The binder covered a patch of aromatic strand residues and glycine- and proline-containing loops on a DUF1036 domain-containing protein from Actinomycetes. It was a 73-residue minibinder that met this surface with its third and fourth helices. Every structure here was modeled, and every verdict on binding is a prediction from the modeled interface, not a measurement.

Target sequence: MELHFRNRYTSRVWVAIMFYSPDGCRDYGQWGTRGWWAIDPGGEAHVLNTSNRYAAFYAEAANGAVWTGPYGPMYVYQNAFDSCLNIGSTAARAVGTRLVDMNGYSRYYVNLTS

Starting binder: DLKELEEEVRSLLSKKARELFDRVLAKVKSPTYRAMIIEMIASMIEDARKKGKKPSKRVEKNVEQQLEWIEKN

Predicted complex (target, then binder):
């Protein structure tokens, strides 16, 4: 399954994900965190190939808009990062995430809109 | 089946995590969100489920942190 983000918003967006990572994050509950994909308005990013039905994301726009949800925390950093769920530091922010159910689709698109 | 998975997850969690799990599921009304929570937590404890054991202390703490966040938000 492929996870894609489309920026249907009016501002540049940065995306971070929570994703199934059984080999990379085995000792932390088998979920990883990764950011950032920068996506200009009208753009698209392919952020993940996964065998798991679920992923989650957080996104923020240059104009201050955010896309969050009730799941979390995901620890995010100012710069690009690749870590495990629940690993945090004083350099990170805790954010909420939105769950994505890819439901076995070969390609799944999240459209970032207002 | 989701009911079986929910019961399996509940049986493997220690007291604190189990109480959080039950409180979160009592609070979340959407069947879709309930299913996603159950399956996400089941995925986090997948190794314990395969071995028929309690999750490690680190994994249990991580499950608690996720459930505490969901409960607050």

Each candidate was compared with its parent, the best design up to that point. Changed residues always belong to the binder, and their contact partners to the target.

The first candidate combined Glu46→Lys, Arg58→Met and Val59→Asp. Glu46, on helix 3, had hydrogen-bonded to target Tyr20, while Arg58 and Val59, on helix 4, rested against Tyr28 and Gly29 respectively. The set was predicted to weaken binding greatly. No reliable bound arrangement emerged, so the three charge changes could not be disentangled.

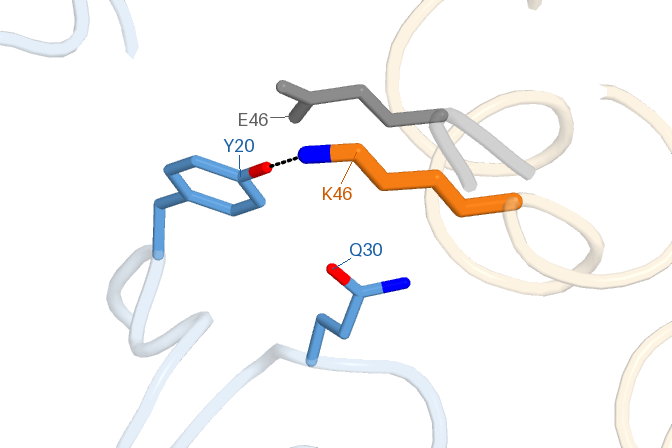
Glu46→Lys near Tyr20 and Gln30, with the old side chain gray, the new one orange and target residues blue. Throughout, dashed lines are the polar contacts of just the one model drawn; only those that persist from model to model count as bonds in the text.

Next came Tyr33→Val, Glu46→Leu and Gln66→Ile. Tyr33 on helix 3 had grazed target Tyr71, Glu46 had bonded to Tyr20, and Gln66 on helix 4 had touched Leu85 and hydrogen-bonded to the Gly72 and Pro73 backbone. This was probably a much worse binder, and it could not be modeled convincingly on the target. Leucine and isoleucine side chains cannot make those bonds, which may have contributed.

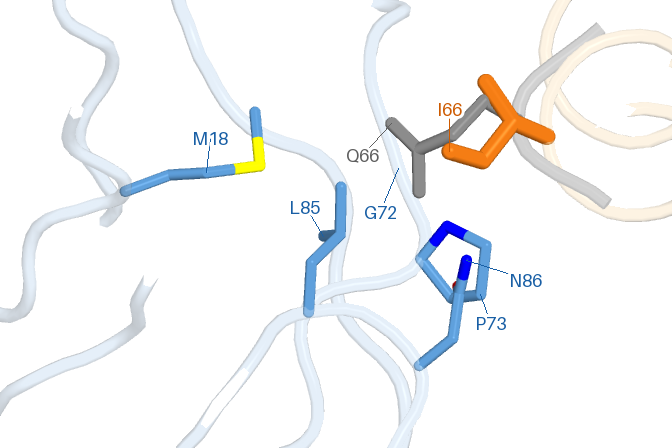
Gln66→Ile beside target Gly72, Pro73 and Leu85.

Glu46→Arg alone reversed the charge on the partner of target Tyr20. This candidate was predicted to perform worse than the parent. Arginine only brushed Tyr20 and Gln30, and a new hydrogen bond from binder Asp47 to Gln30 apparently did not compensate.

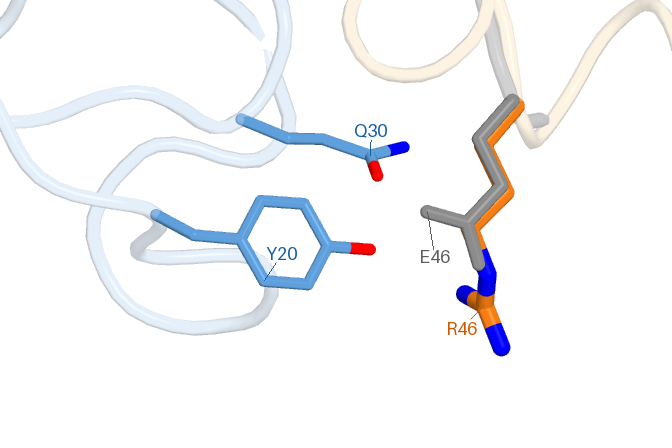
Glu46→Arg beside target Tyr20 and Gln30.

Trp69→Phe shrank a helix 4 ring that lay across target Tyr71 to Pro73 and Ala94 to Gly96. Predicted binding was about unchanged, and the parent stayed. Phenylalanine gave up Ala94 and Val95 but reached Pro70, as did binder Asn73, plausibly an even trade.

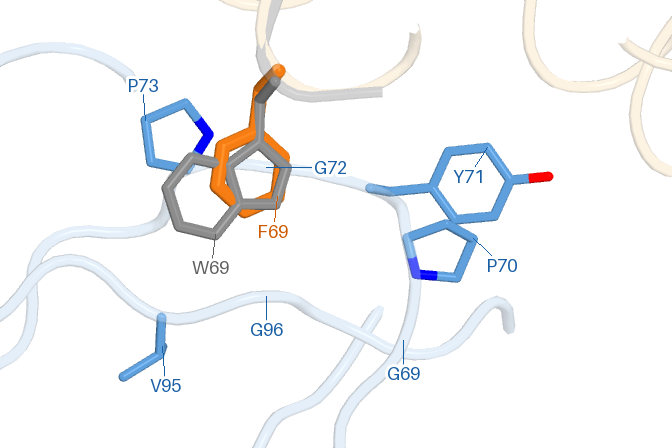
Trp69→Phe against target Pro70, Tyr71, Pro73 and Gly96.

Tyr33→Ser, Met36→Leu and Gln65→Met went in together. Tyr33 had skimmed target Tyr71, Met36 on helix 3 had touched Tyr54 and Leu99, and Gln65 on helix 4 had met Pro73 and hydrogen-bonded to Tyr75 and Asn86. The changes shifted modeled binding unfavorably. Ser33 found no lasting partner, Leu36 kept only Leu99, and Met65 touched Tyr75 and Asn86 without bonding. Any of those losses could have mattered.

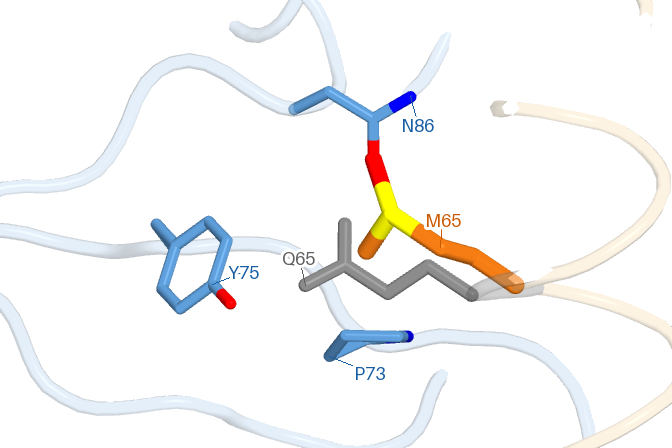
Gln65→Met near target Pro73, Tyr75 and Asn86.

Another candidate carried Met40→Glu, Asn62→Asp and Ile70→Thr. Met40 had lightly touched target Met18, Trp31 and Leu99, Asn62 had met Asn86 and bonded to the Tyr28 backbone, and Ile70 had leaned on Tyr71. The trio was predicted to weaken binding severely and gave no dependable complex. A carboxylate among the greasy neighbors of position 40 was one possible cause.

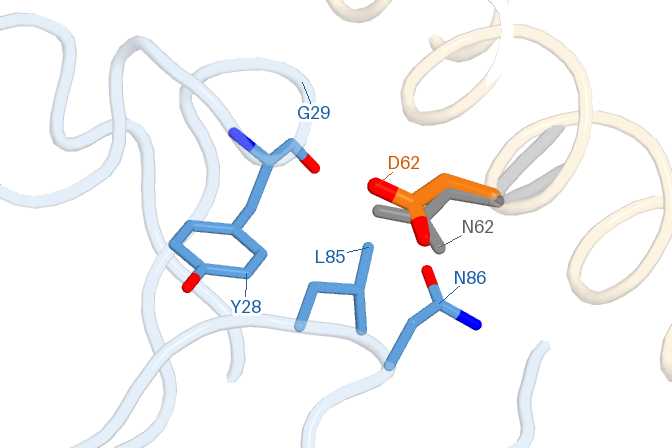
Asn62→Asp overlaid on the parent's pose, near target Tyr28 and Asn86.

Met44→Lys replaced a helix 3 side chain lying against target Gly29. By prediction, this was a far worse binder, with no trustworthy placement. Methionine can fit closely over a glycine backbone, whereas lysine probably brought a charge that was costly to bury.

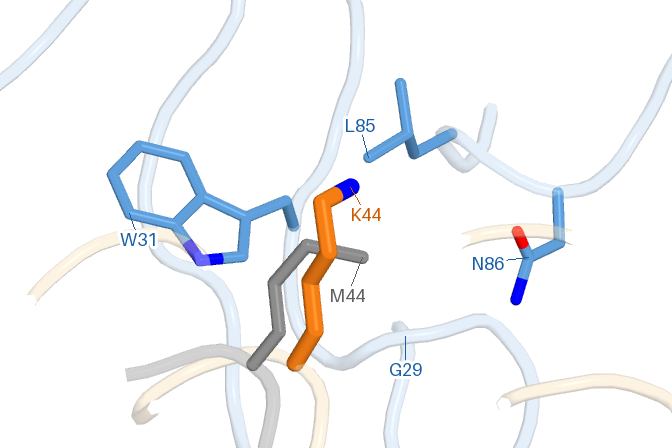
Met44→Lys near target Gly29, Trp31 and Leu85.

Ile37→Phe, Gln65→Ser and Trp69→Ser altered, respectively, a contact with target Tyr71, the bonds to Tyr75 and Asn86, and the ring over the Gly72 loop. The candidate performed far worse than the parent in the modeling, which left its position unresolved. Both serines offered less packing surface, and Phe37 may have crowded its site.

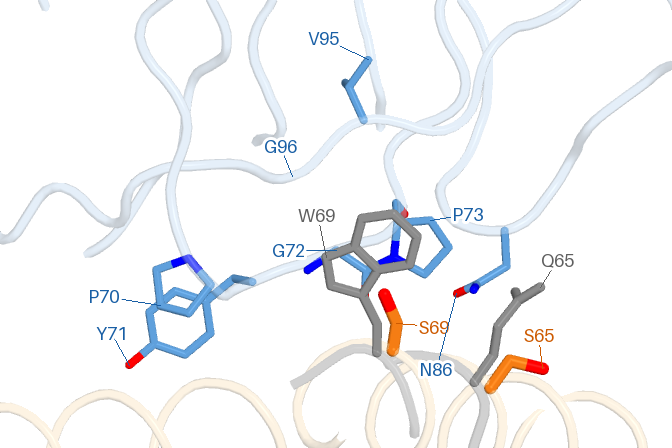
Trp69→Ser and Gln65→Ser overlaid on the parent's pose, near target Tyr71, Pro73 and Asn86.

Tyr33→Phe, Met44→Leu and Gln65→Leu followed, at residues that had grazed target Tyr71, covered Gly29, and bonded to Tyr75 and Asn86. Expected binding was sharply reduced, and no credible complex formed. Losing the glutamine amide or adding a branch at position 44 might have been responsible.

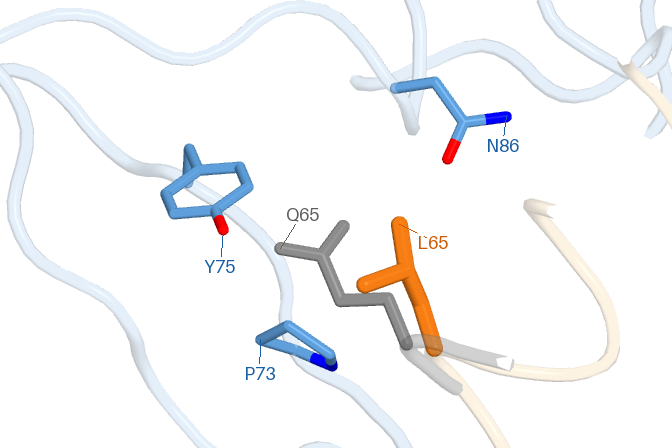
Gln65→Leu near target Pro73, Tyr75 and Asn86.

Met36→Phe, Glu60→Gln and Trp69→Phe came next. Met36 had touched target Tyr54 and Leu99, Glu60 had no regular partner, and Trp69 had covered the Gly72 loop. The set shifted predicted binding favorably and became the parent. Phe36 added Tyr71 to the old contacts, Gln60 stayed clear, and Phe69 again reached Pro70, though binder Gln65 lost its packing against Asn86. Since Trp69→Phe alone had been neutral, aromatic packing at 36 was a plausible explanation, but that change was not isolated.

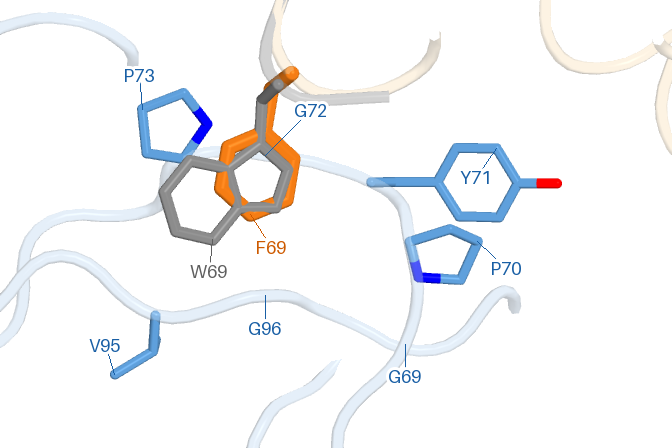
Trp69→Phe over target Pro70, Tyr71, Gly72 and Pro73.

That parent received Ser14→Gly, Glu46→Met and Gln66→His. Ser14 sat in a loop without steady target contact, Glu46 now bonded to Tyr20 and Gln30, and Gln66 held the Gly72 and Pro73 backbone. The combination was predicted to strengthen binding, and all three were carried forward. Met46 lay against Gln30, while His66 kept the Gly72 bond, added one to Asn86 and packed along the loop. Binder Thr32 and Phe36 gained target Asp101 and Met18 respectively. Together these gains apparently outweighed contacts lost at target Tyr20 and Tyr28.

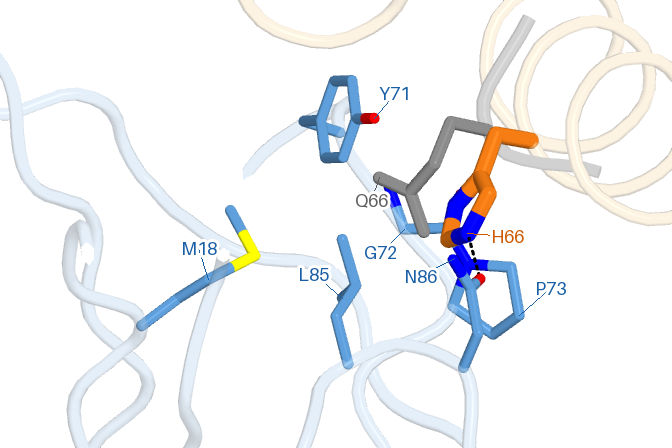
Gln66→His among target Gly72, Pro73, Leu85 and Asn86.

Phe36→Tyr added a hydroxyl to a ring surrounded by target Met18, Trp31, Tyr54, Tyr71 and Leu99. The prediction was a much worse binder, lacking any well-defined pose. The pocket probably had neither room nor a bonding partner for that oxygen.

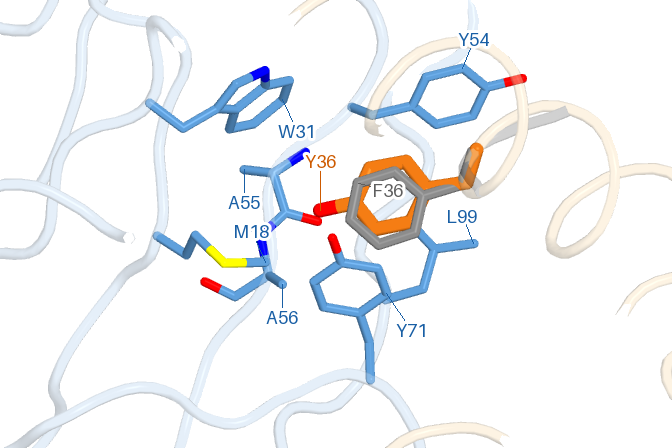
Phe36→Tyr overlaid on the parent's pose, among target Met18, Trp31, Tyr54, Tyr71 and Leu99.

Tyr33→Glu replaced a ring that by then touched target Pro70 and Leu99 and bonded to the Leu99 backbone. This candidate was computed to outperform the parent and replaced it. Glutamate traded those contacts for a hydrogen bond to Tyr71. A carboxylate accepts strongly from a phenolic hydroxyl, which may have been worth more than the lost packing.

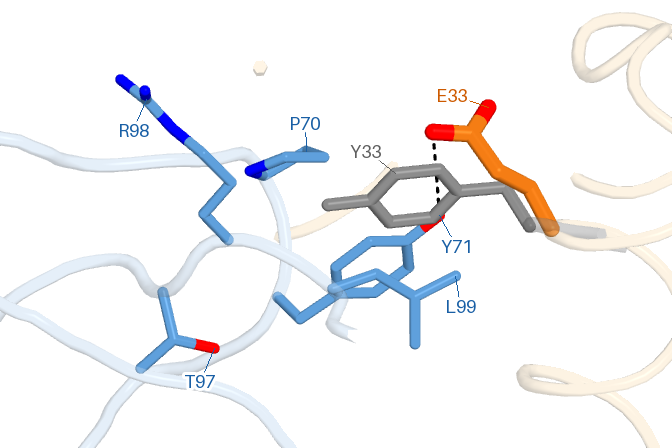
Tyr33→Glu near target Pro70, Tyr71 and Leu99.

Thr32→Tyr, Met46→Arg and Asn62→Thr changed the partners of target Asp101, Gln30 and Asn86 respectively. Modeled binding was greatly reduced. Tyr32 only skimmed Arg53, Tyr54 and Asp101, although Arg46 kept Gln30 and Thr62 bonded to Asn86. Binder Ser43 switched partners, Phe36 lost Met18, and Arg58 lost a bond to the Asp27 backbone, suggesting that the helices sat less snugly.

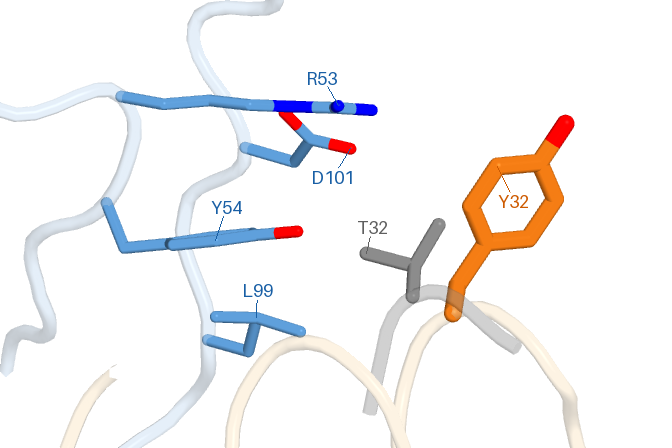
Thr32→Tyr near target Arg53, Tyr54 and Asp101.

Ile37→Val, Glu39→Gln and Phe69→Asp involved residues resting on target Tyr71, Tyr54, and the Pro70 to Pro73 stretch plus Gly96. They shifted predicted binding very unfavorably. Val37 and Gln39 kept their partners, but Asp69 retained only Gly72 and Pro73, and binder Met40 lost Trp31. The missing ring was a reasonable suspect, though its removal was not tested alone.

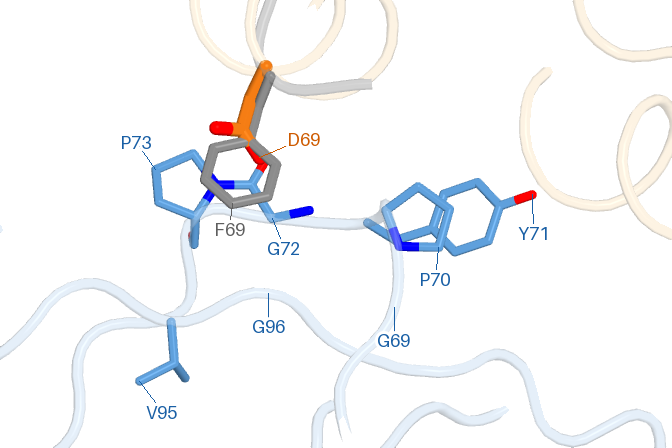
Phe69→Asp against target Pro70, Tyr71, Gly72 and Pro73.

Glu33→Gln, Phe36→Leu and Ile70→Gln altered three neighbors of target Tyr71: its hydrogen-bond partner, the pocket ring and an aliphatic contact. They were predicted to weaken binding drastically, leaving no convincing complex. A weaker bond and poorer nonpolar packing may have added up.

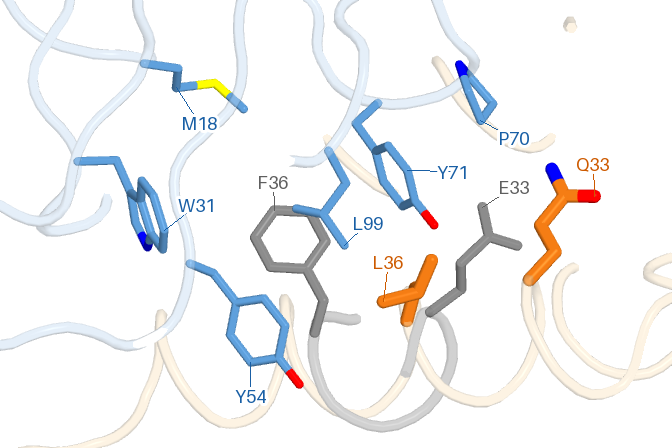
Phe36→Leu and Glu33→Gln near target Trp31, Tyr54, Tyr71 and Leu99.

Phe36→Met, Ser43→Val and Phe69→Tyr changed the pocket ring, a serine with a backbone hydrogen bond to target Gln30, and the ring over the Gly72 loop. This was probably a worse binder, according to the model. Met36 touched Tyr54, Leu99 and Val100 but missed Met18, Trp31 and Tyr71. Val43 packed against Tyr20, Gln30 and Trp31, and Tyr69 bonded to the Gly96 backbone. These and other gains perhaps could not offset an underfilled pocket.

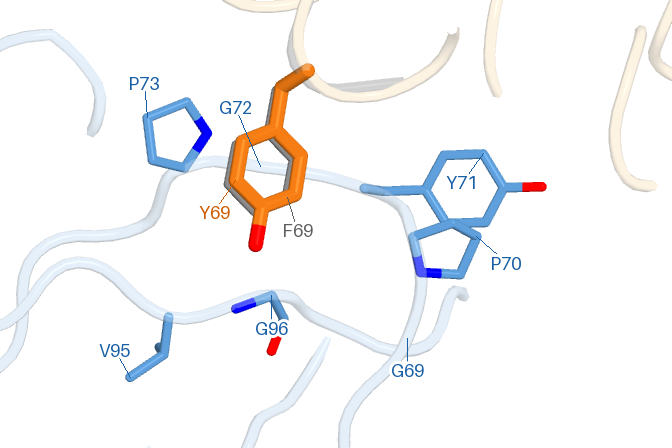
Phe69→Tyr near target Pro70, Pro73 and Gly96.

Ile70→Asp replaced a helix 4 side chain leaning on target Tyr71. The candidate was predicted to perform far worse than the parent. Aspartate still touched Tyr71 and even bonded to the Gly72 backbone, but binder Phe36 lost Met18 and Arg58 lost Asp27. Stripping water from the carboxylate likely cost more than its new bond returned.

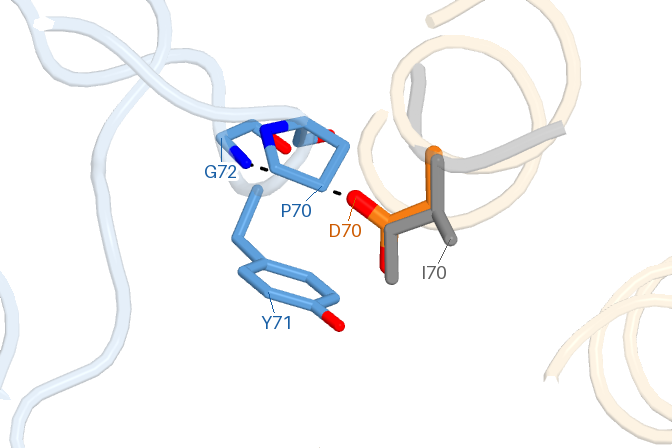
Ile70→Asp beside target Pro70, Tyr71 and Gly72.

The best design overall was the Tyr33→Glu candidate, which also carried Ser14→Gly, Met36→Phe, Glu46→Met, Glu60→Gln, Gln66→His and Trp69→Phe. It had a confidently modeled interface and was predicted to bind far better than the start.

Final binder: DLKELEEEVRSLLGKKARELFDRVLAKVKSPTERAFIIEMIASMIMDARKKGKKPSKRVQKNVEQHLEFIEKN

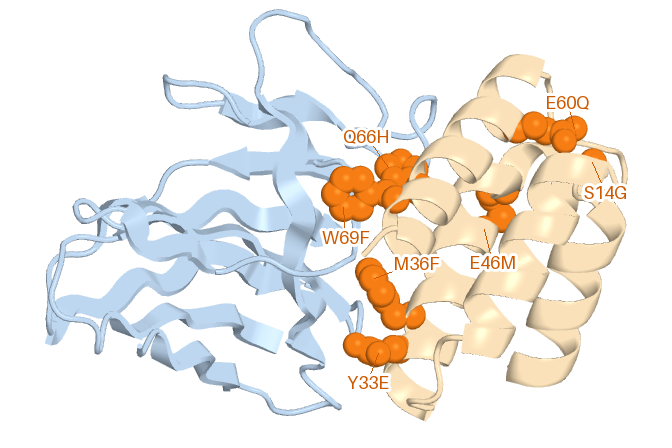
The final complex, with the target pale blue, the binder pale orange and side chains that differ from the start as orange spheres.

For this target, the predictions favored a binder that surrounded Tyr71. On helix 3, that meant Phe36 in the hydrophobic pocket, Ile37 alongside, Glu33 as a hydrogen-bond acceptor and, farther along, Met44 over target Gly29. On helix 4, it meant a nonpolar Ile70 and an aromatic ring at 69, where phenylalanine and tryptophan did about equally well. Polar Gln65 and His66 supplied bonds to target Tyr75, Gly72 and Asn86, and Met46 covered Gln30, although the evidence for those three came only from combined changes.

The clearest things to avoid, each predicted from a single change, were a hydroxyl on the ring at 36, lysine at 44, aspartate at 70 and, less severely, arginine at 46. An extra hydrogen bond did not rescue predicted binding when it came with a charge in a nonpolar contact.